# Designing a minibinder against RecX

The target is the regulatory protein RecX from Bacteroidia, possibly a single domain of it.

Target sequence: MNEARDRALRKAKNLCAKSEKCAKDIKEKLRQWEIPIEFYEEIIEALYAGKFLDDLRYAESYVHDKIYLSKWGKQKVAFSLRSKDIADVTIQQALQEIDSERYEKGLLELLQKKEKSVKAKSVYEKKAKLIRFGVSRGFSMSEIDKILNEIV

Starting binder sequence: EESLLEAFRRFRRRRDDDEDRRRRRRDDDDDDDDEDEKERRFYAAMAERLAAELEELLASGDRSPEQIEYIRIGFEVLDDLLDYLAQQ

The two are predicted to dock like this:
Amino acid sequence: MNEARDRALRKAKNLCAKSEKCAKDIKEKLRQWEIPIEFYEEIIEALYAGKFLDDLRYAESYVHDKIYLSKWGKQKVAFSLRSKDIADVTIQQALQEIDSERYEKGLLELLQKKEKSVKAKSVYEKKAKLIRFGVSRGFSMSEIDKILNEIV
Amino acid sequence: EESLLEAFRRFRRRRDDDEDRRRRRRDDDDDDDDEDEKERRFYAAMAERLAAELEELLASGDRSPEQIEYIRIGFEVLDDLLDYLAQQ
Repeated sequence: MNEARDRALRKAKNLCAKSEKCAKDIKEKLRQWEIPIEFYEEIIEALYAGKFLDDLRYAESYVHDKIYLSKWGKQKVAFSLRSKDIADVTIQQALQEIDSERYEKGLLELLQKKEKSVKAKSVYEKKAKLIRFGVSRGFSMSEIDKILNEIV
Repeated sequence: EESLLEAFRRFRRRRDDDEDRRRRRRDDDDDDDDEDEKERRFYAAMAERLAAELEELLASGDRSPEQIEYIRIGFEVLDDLLDYLAQQ
């Protein structure tokens, strides 16, 4: 029992060393490794104490990846982080670190690329398809409106 | 202006209906989480945020033809989201 806990803790530390993890990720691994649930909080607390887990560090990495590489809107990133049990304060802190010019440029490029592939019979239909696409990617109406005026 | 007001009334009616369905689903919803449920929850959150934003745009009072068109499109997108959620 104690030996299985210690082995699980070592395996969890190795996972965290490879890439940032949230507590929910680790709990899922503990479930897959069939670790008794009474050890979960102990293992998680040890990982936080050792700085293997850090919710802000995780959120910052996640935001960077999803915003800059995957071109997600902030609303989608925030929703996804909430589903991982990251506190709203931490989410907002990570989102505040985003370079607004890079974010807006990414949205512009995303909509320009979409415009080239969209089939529309009118300017109105084209705008509607671009807005729908931006909303589906997690961008707000105000963010999309700002960028659409540049495309015209 | 009448088309904007009509769109807003339609949204309010749909919102009331969706809240009733969510209350009932919460009472019955004790199933395993899966990717379809996560996607549904995401679209529900998007619809709520979009609706709130459209209400703010209406309240701003900008009635330029471009802004009226933009808000109208926004309500069309919201209707699409609500239709999708109603089918789930």

All structures and binding outcomes described here are computed predictions, not measurements.

## The binder's second and third helices

The first substitution, M46W, replaces a methionine in binder helix 2 that rests against target Val135. This variant's predicted binding is far weaker than that of the starting design, which remains the working design. No reliable bound arrangement emerges, so there are no new contacts to inspect. Tryptophan's rigid double ring may be too bulky for a space that accepts flexible methionine.

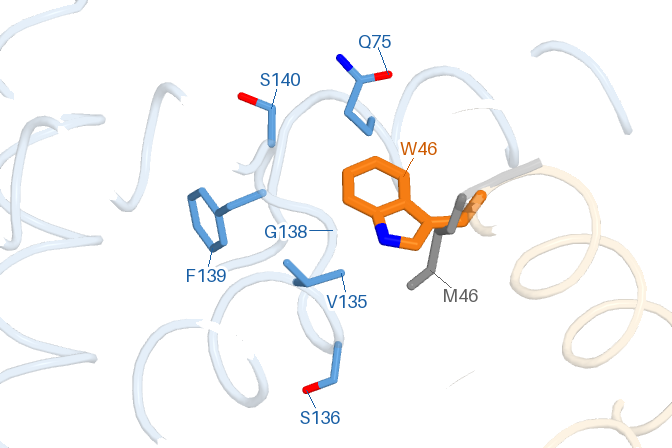
M46W near target Val135 and Ser136, with the old side chain in gray, the new one in orange and target residues in blue. Each close-up shows one of several predicted models, with close polar atoms joined by dashes; the description keeps to bonds found in a majority of the models.

Y70F+V77I alters helix 3. Binder Tyr70 lies against target Ile131, Met141 and Asp145, hydrogen bonding to the backbone of the latter two, while binder Val77 touches target Arg132 and Val135. Swapped into the working design, the pair boosts predicted binding and is kept. Phe70 retains the ring's packing without the hydrogen bonds, Ile77 trades target Val135 for Ile131, and binder Glu53 loses its bond to the target's Ser142 backbone. Better nonpolar packing around target Ile131 may outweigh the lost bonds, though neither substitution can be credited alone.

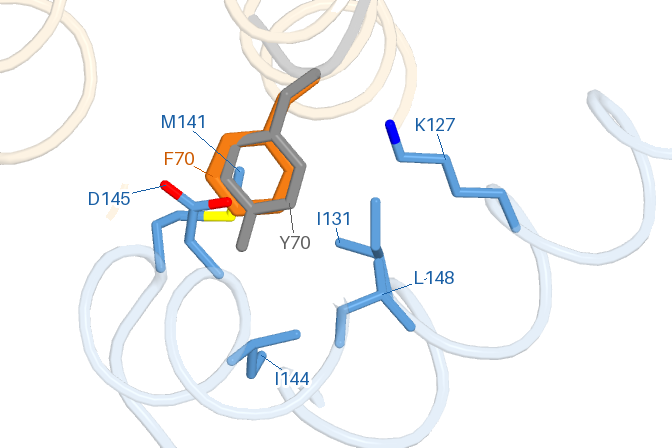
Y70F among target Ile131, Met141 and Asp145.

Next comes R49K+E53Y+L54F+E76L. Binder Arg49 touches target Gln75, and binder Glu53 sits against target Ser140 and Met141, hydrogen bonding to Gln75 and the Met141 backbone. Binder Leu54 grazes that methionine, and binder Glu76 hydrogen bonds to target Tyr124. After these substitutions, predicted affinity is far lower, and they are dropped. The binder cannot be placed with confidence. Losing the glutamates' hydrogen bonds and adding bulky rings are both plausible causes.

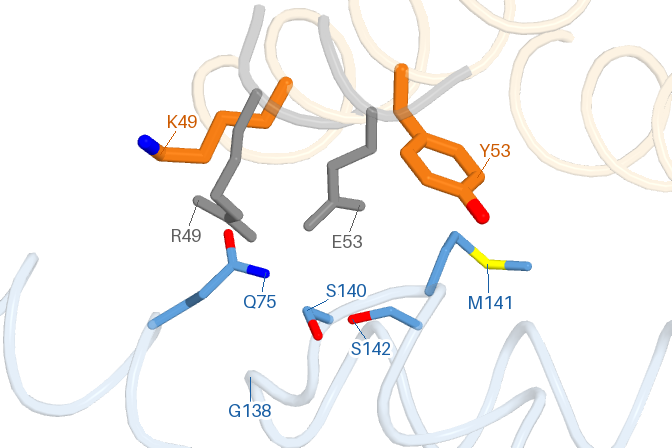
E53Y and R49K near target Gln75, Ser140 and Met141.

R49N changes only the binder arginine that leans on target Gln75. This variant is predicted to perform better than the working design, and replaces it. Asn49 touches the same glutamine, so the contacts do not explain the gain. A short, neutral amide may suit this spot better than a long, positive side chain, particularly as the next target residue is Lys76.

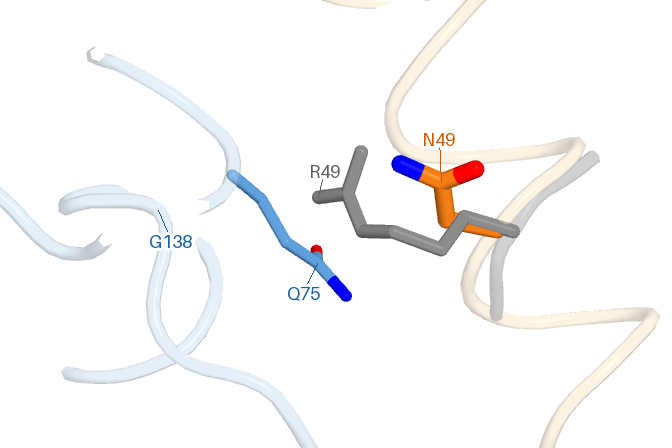
R49N beside target Gln75 and Gly138.

F42L+N49S replaces binder Phe42, which lies against target Lys76 and Phe79, and the new asparagine beside target Gln75. With both in place, modelled binding is weaker, so neither is kept. Leu42 reaches only Phe79, Ser49 hydrogen bonds to Gln75 and touches Phe79, and binder Met46 moves from target Val135 to Phe79. The new bond may not make up for the lost aromatic packing.

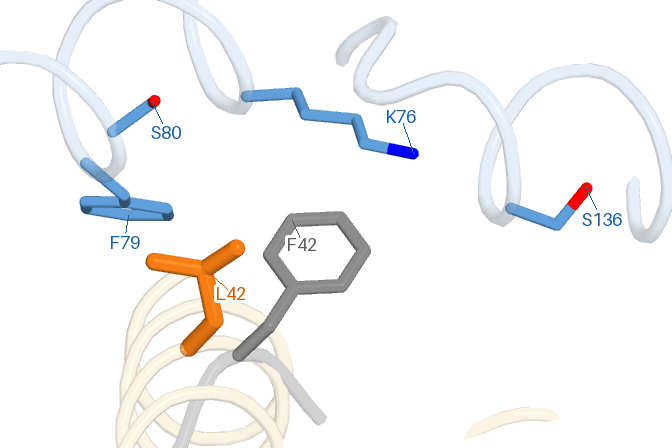
F42L beside target Lys76 and Phe79.

N49H+E53R+E69Q+E76L spans both helices. Binder Asn49 and Glu53 meet target Gln75 and the Ser140–Met141 stretch, respectively. Binder Glu69 forms a salt bridge with target Lys127 and touches target Tyr124, the hydrogen-bond partner of binder Glu76. The variant's computed binding is far weaker than the working design's, and it is discarded. No dependable complex is predicted. Removing acidic groups while adding arginine probably suits this lysine- and arginine-rich surface poorly.

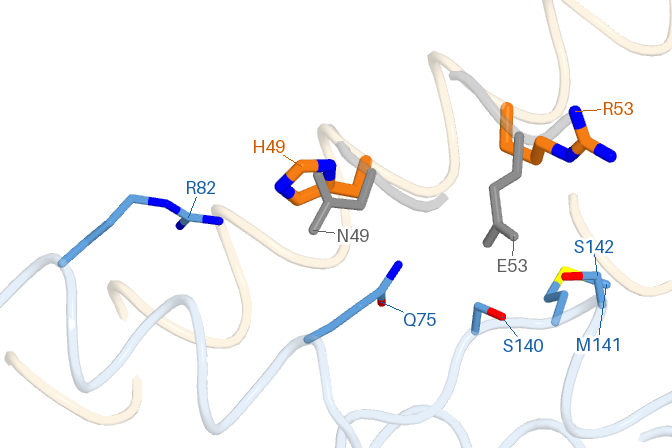
E53R and N49H near target Gln75, Arg82 and Met141.

In R41D+F42W+Q67E+F70Y, binder Arg41 and Phe42 start out on target Phe79, with Phe42 also on target Lys76. Binder Gln67 grazes target Asp145, and binder Phe70 covers target Ile131, Met141 and Asp145. Together the substitutions leave predicted binding about the same and are not adopted. Asp41 still touches Phe79, Trp42 adds target Gln75 and Gly138, and Glu67 makes no lasting contact. Tyr70 bonds to the target backbone at Met141 and Ser142 but leaves Ile131. Gains and losses may cancel, so additional contacts need not mean a better design.

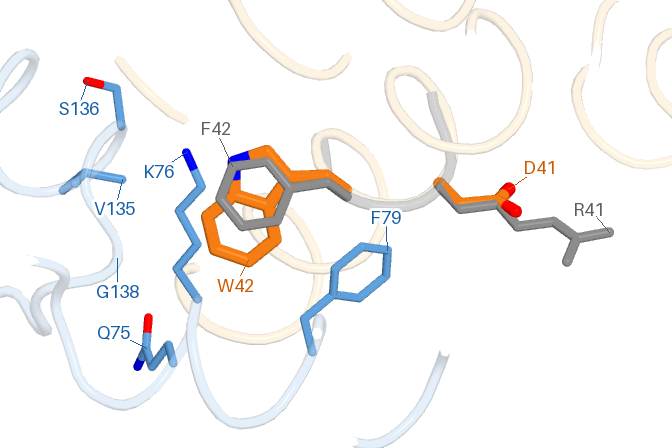
F42W and R41D near target Gln75, Lys76, Phe79 and Gly138.

## Helix 1 and the patch around target Tyr124

D27A removes a charge from binder helix 1 at a position with no stable target contact. Afterward, predicted affinity is essentially the same, and the working design stands. Ala27 is also out of contact, which likely explains the result, although binder Asp80 now rests on target Arg132.

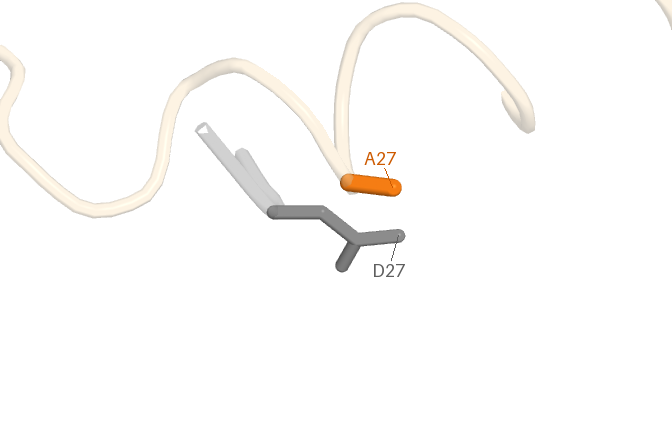
D27A, with no target residue close enough to draw.

R72M+E76I replaces binder Arg72, which brushes target Tyr124, and binder Glu76, which hydrogen bonds to it. The variant is predicted to perform far worse than the working design and is set aside. Met72 has no steady partner, and Ile76 only skims target Tyr124 and Arg132. An isoleucine side chain cannot hydrogen bond, making the loss of Glu76 the likelier cause.

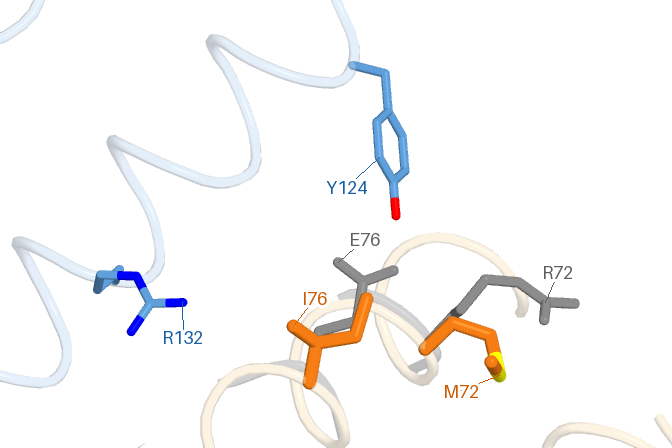
E76I and R72M near target Tyr124 and Arg132.

R12A+N49A+E66S+E76A shortens four binder side chains. Arg12 has no regular contact, Asn49 touches target Gln75, Glu66 grazes target Lys127, and Glu76 bonds to target Tyr124. With these substitutions, modelled binding is far weaker, and none is retained. Ala49 scarcely reaches Gln75 and the others make no stable contact, though binder Asp80 settles on target Arg132. The missing Tyr124 bond is again a suspect, alongside the reduced contact at position 49.

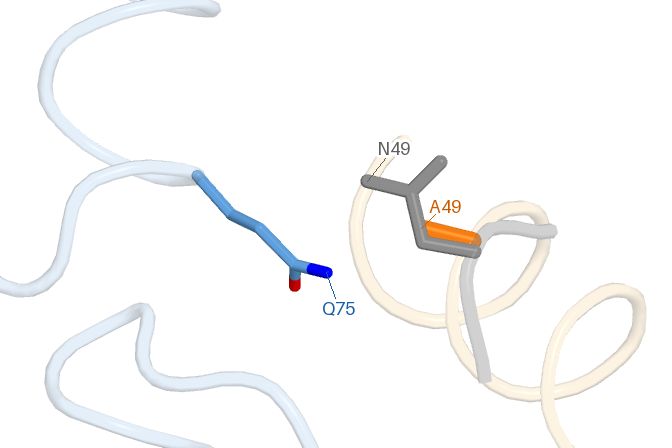
N49A beside target Gln75.

R21D reverses the charge of a binder helix 1 residue with no steady target partner. This variant's predicted binding is on par with that of the working design, which stays. Asp21 also finds no partner, consistent with a peripheral role. The binder does shift, and its Asn49 leaves target Gln75 at no apparent cost.

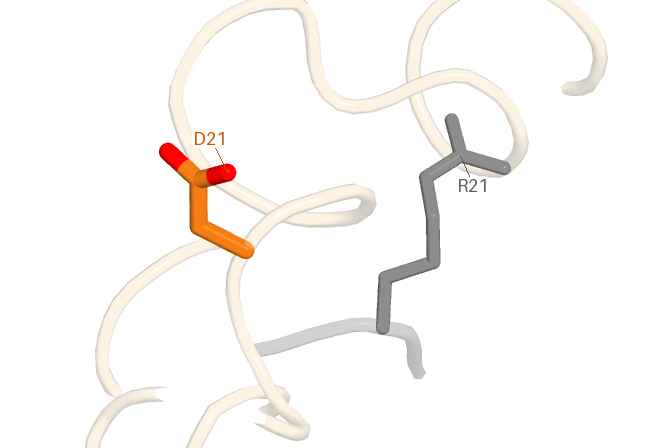
R21D, with the old binder overlaid on the new pose and no target residue near enough to draw.

## Around target Phe79, Ile131 and Val135

R41H+I77L alters binder Arg41, on target Phe79, and binder Ile77, on target Ile131 and Arg132. Introduced into the working design, the pair impairs predicted binding and is dropped. The binder shifts, with His41 still on Phe79 and Leu77 trading Ile131 for target Val135. Isoleucine branches closer to the backbone than leucine and may fit better here, but His41 could also contribute.

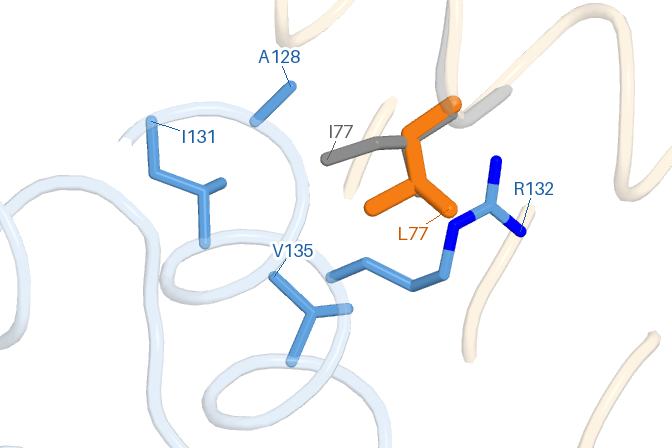
I77L among target Ile131, Arg132 and Val135.

A45V+M46A+E55Q+D79A changes binder Ala45, on target Phe79, and binder Met46, now on target Val135 and Ser136. Binder Glu55 and Asp79 have no lasting contacts. After these substitutions, computed affinity is higher, and all four enter the working design. Val45 stays on Phe79, while the other three make no steady contact. The binder repositions, bringing its Phe11 onto target Phe133 and its Arg14 near the similarly charged target Lys114. More nonpolar bulk at 45 and less at 46 may let it seat better, though no substitution is isolated.

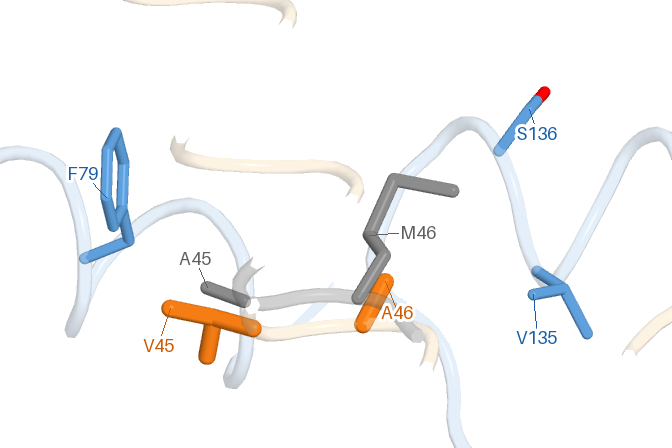
A45V and M46A near target Phe79, Val135 and Ser136.

R41H+Y43F+E53Q+E76K follows. Binder Arg41 and Tyr43 touch target Phe79 and Ser136, respectively. Binder Glu53 bonds to the target's Met141 and Ser142 backbone and the Ser142 side chain, and binder Glu76 to target Tyr124. The variant is predicted to fare worse than the working design and is not kept. In a shifted complex, His41 holds its contact and Phe43 loses its own. Gln53 keeps the Met141 bond, gives up Ser142 and, like binder Asn49, bonds to target Gln75. Lys76 sits near target Arg132, so repulsion in place of a hydrogen bond probably contributes.

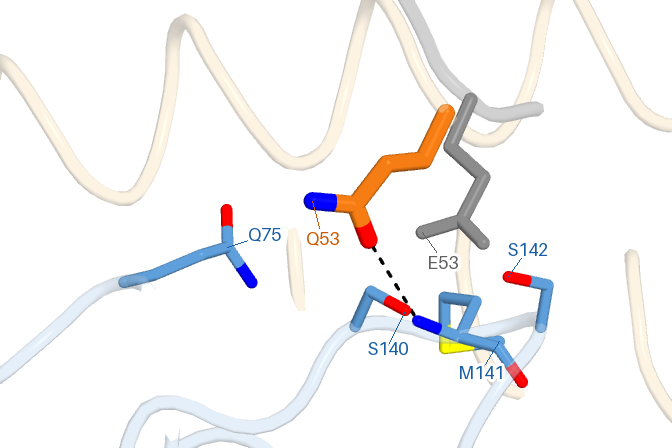
E53Q among target Gln75, Ser140, Met141 and Ser142.

## Helix 1 and the binder's periphery

In F11L+R15H+D27A+Q67E, binder Phe11 starts on target Phe133, which binder Arg15 also brushes. Binder Gln67 grazes target Asp145, and binder Asp27 has no partner. With this set in place, predicted binding is far weaker, and the working design is unchanged. The binder shifts, and none of the new residues holds a contact. Lost packing around Phe133 is one possibility, but the contacts do not establish the cause.

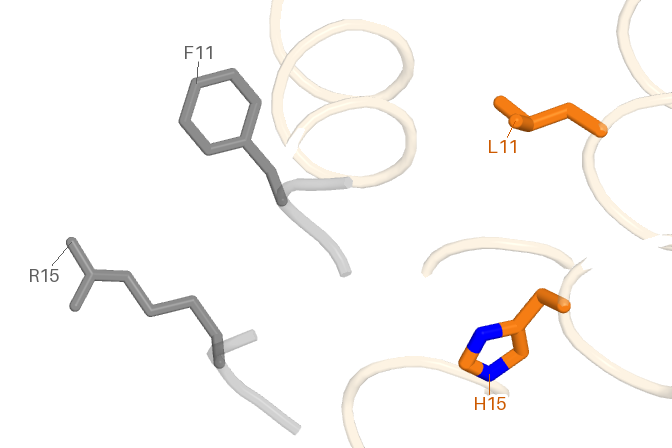
F11L and R15H, with the old binder overlaid on the new pose and no target residue near enough to draw.

D32E+Q88P changes binder Asp32 in helix 2 and the terminal Gln88, neither in steady contact with the target. The variant's expected binding roughly matches the working design's, so it is not adopted. The new residues also lack partners. Binder Phe11 leaves target Phe133 and binder Arg14 leaves target Lys114, suggesting that these encounters either matter little or offset each other.

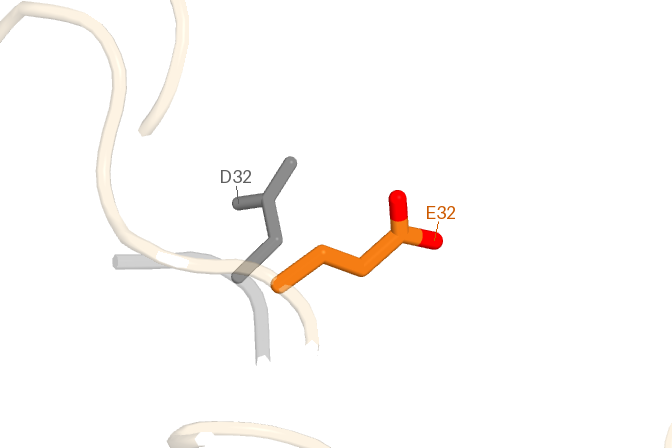
D32E, with no target residue close enough to draw.

Q88P alone changes the same noncontacting end of the binder. It does not appreciably alter predicted binding and is left out. Although the binder shifts, Pro88 gains no contact, and a proline at the chain's end probably has little structure to disrupt.

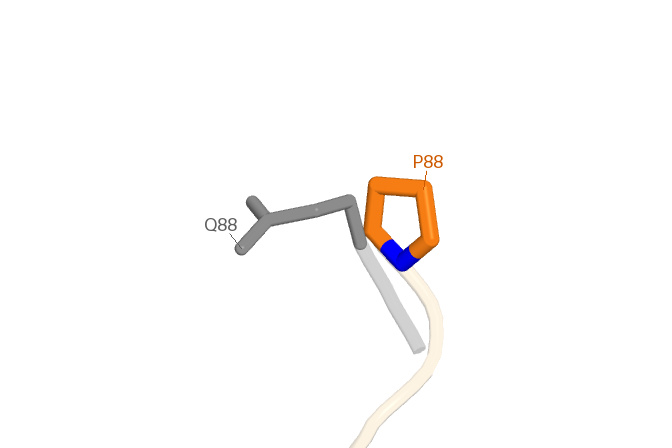
Q88P, with no target residue within drawing range.

R22Q neutralizes a binder helix 1 arginine that has no stable target contact. After it, modelled affinity is about the same, and Arg22 stays. Gln22 likewise has no partner, so this charge seems to matter little.

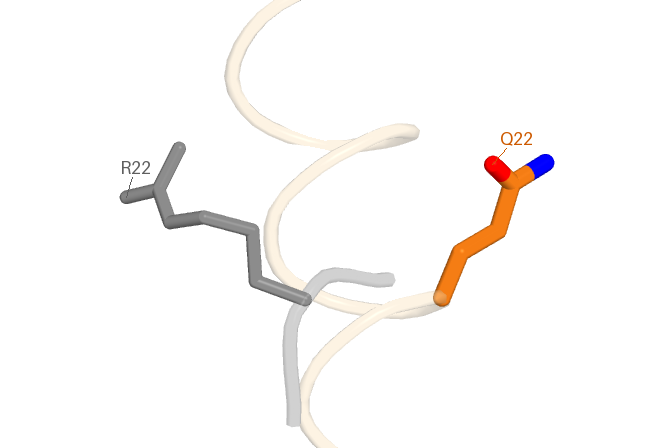
R22Q, with the old binder overlaid on the new pose and no target residue near enough to draw.

F8L+D32E replaces binder Phe8, which rests on target Ser136, and the noncontacting binder Asp32. The variant is predicted to perform on par with the working design and is not carried forward. Neither new residue holds a contact, and a shift again separates binder Phe11 and Arg14 from target Phe133 and Lys114. These helix 1 contacts appear dispensable here.

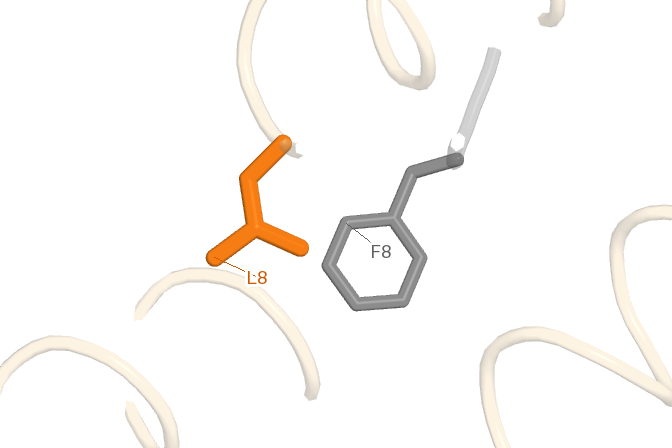
F8L, with the old binder overlaid on the new pose and no target residue near enough to draw.

## The whole interface

The best design carries A45V+M46A+R49N+E55Q+Y70F+V77I+D79A. Its interface is modelled with confidence, and its predicted binding is far stronger than the starting design's.

Final binder sequence: EESLLEAFRRFRRRRDDDEDRRRRRRDDDDDDDDEDEKERRFYAVAAENLAAELQELLASGDRSPEQIEFIRIGFEILADLLDYLAQQ

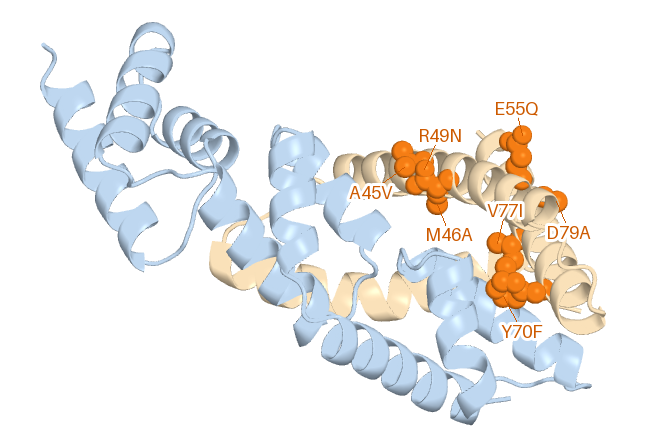
The final complex, with the target in pale blue, the binder in pale orange and side chains that differ from the start as orange spheres.

On binder helix 3, the predictions favor nonpolar side chains around target Ile131, supplied by Phe70, Ile73 and Ile77. Beside these they favor acids, with binder Glu69 pairing with target Lys127 and binder Glu76 bonding to target Tyr124. Every variant that replaces Glu76 has weaker predicted binding, although each includes other substitutions.

On binder helix 2, they favor an aromatic residue at 42 and a compact nonpolar one at 45 against target Phe79, with alanine accepted at 46. Asparagine is preferred to arginine at 49, the only gain traced to a single substitution. Binder Leu50 covers target Met141, while binder Glu53 bonds to the target at Met141 and Ser142, though neither is tested alone.

The predictions argue against tryptophan at binder position 46, against stripping acids from the binding face and, more tentatively, against leucine at 42 or 77. Binder positions 11 and 15 deserve caution because their role is unresolved, while isolated substitutions away from the interface bring no predicted benefit.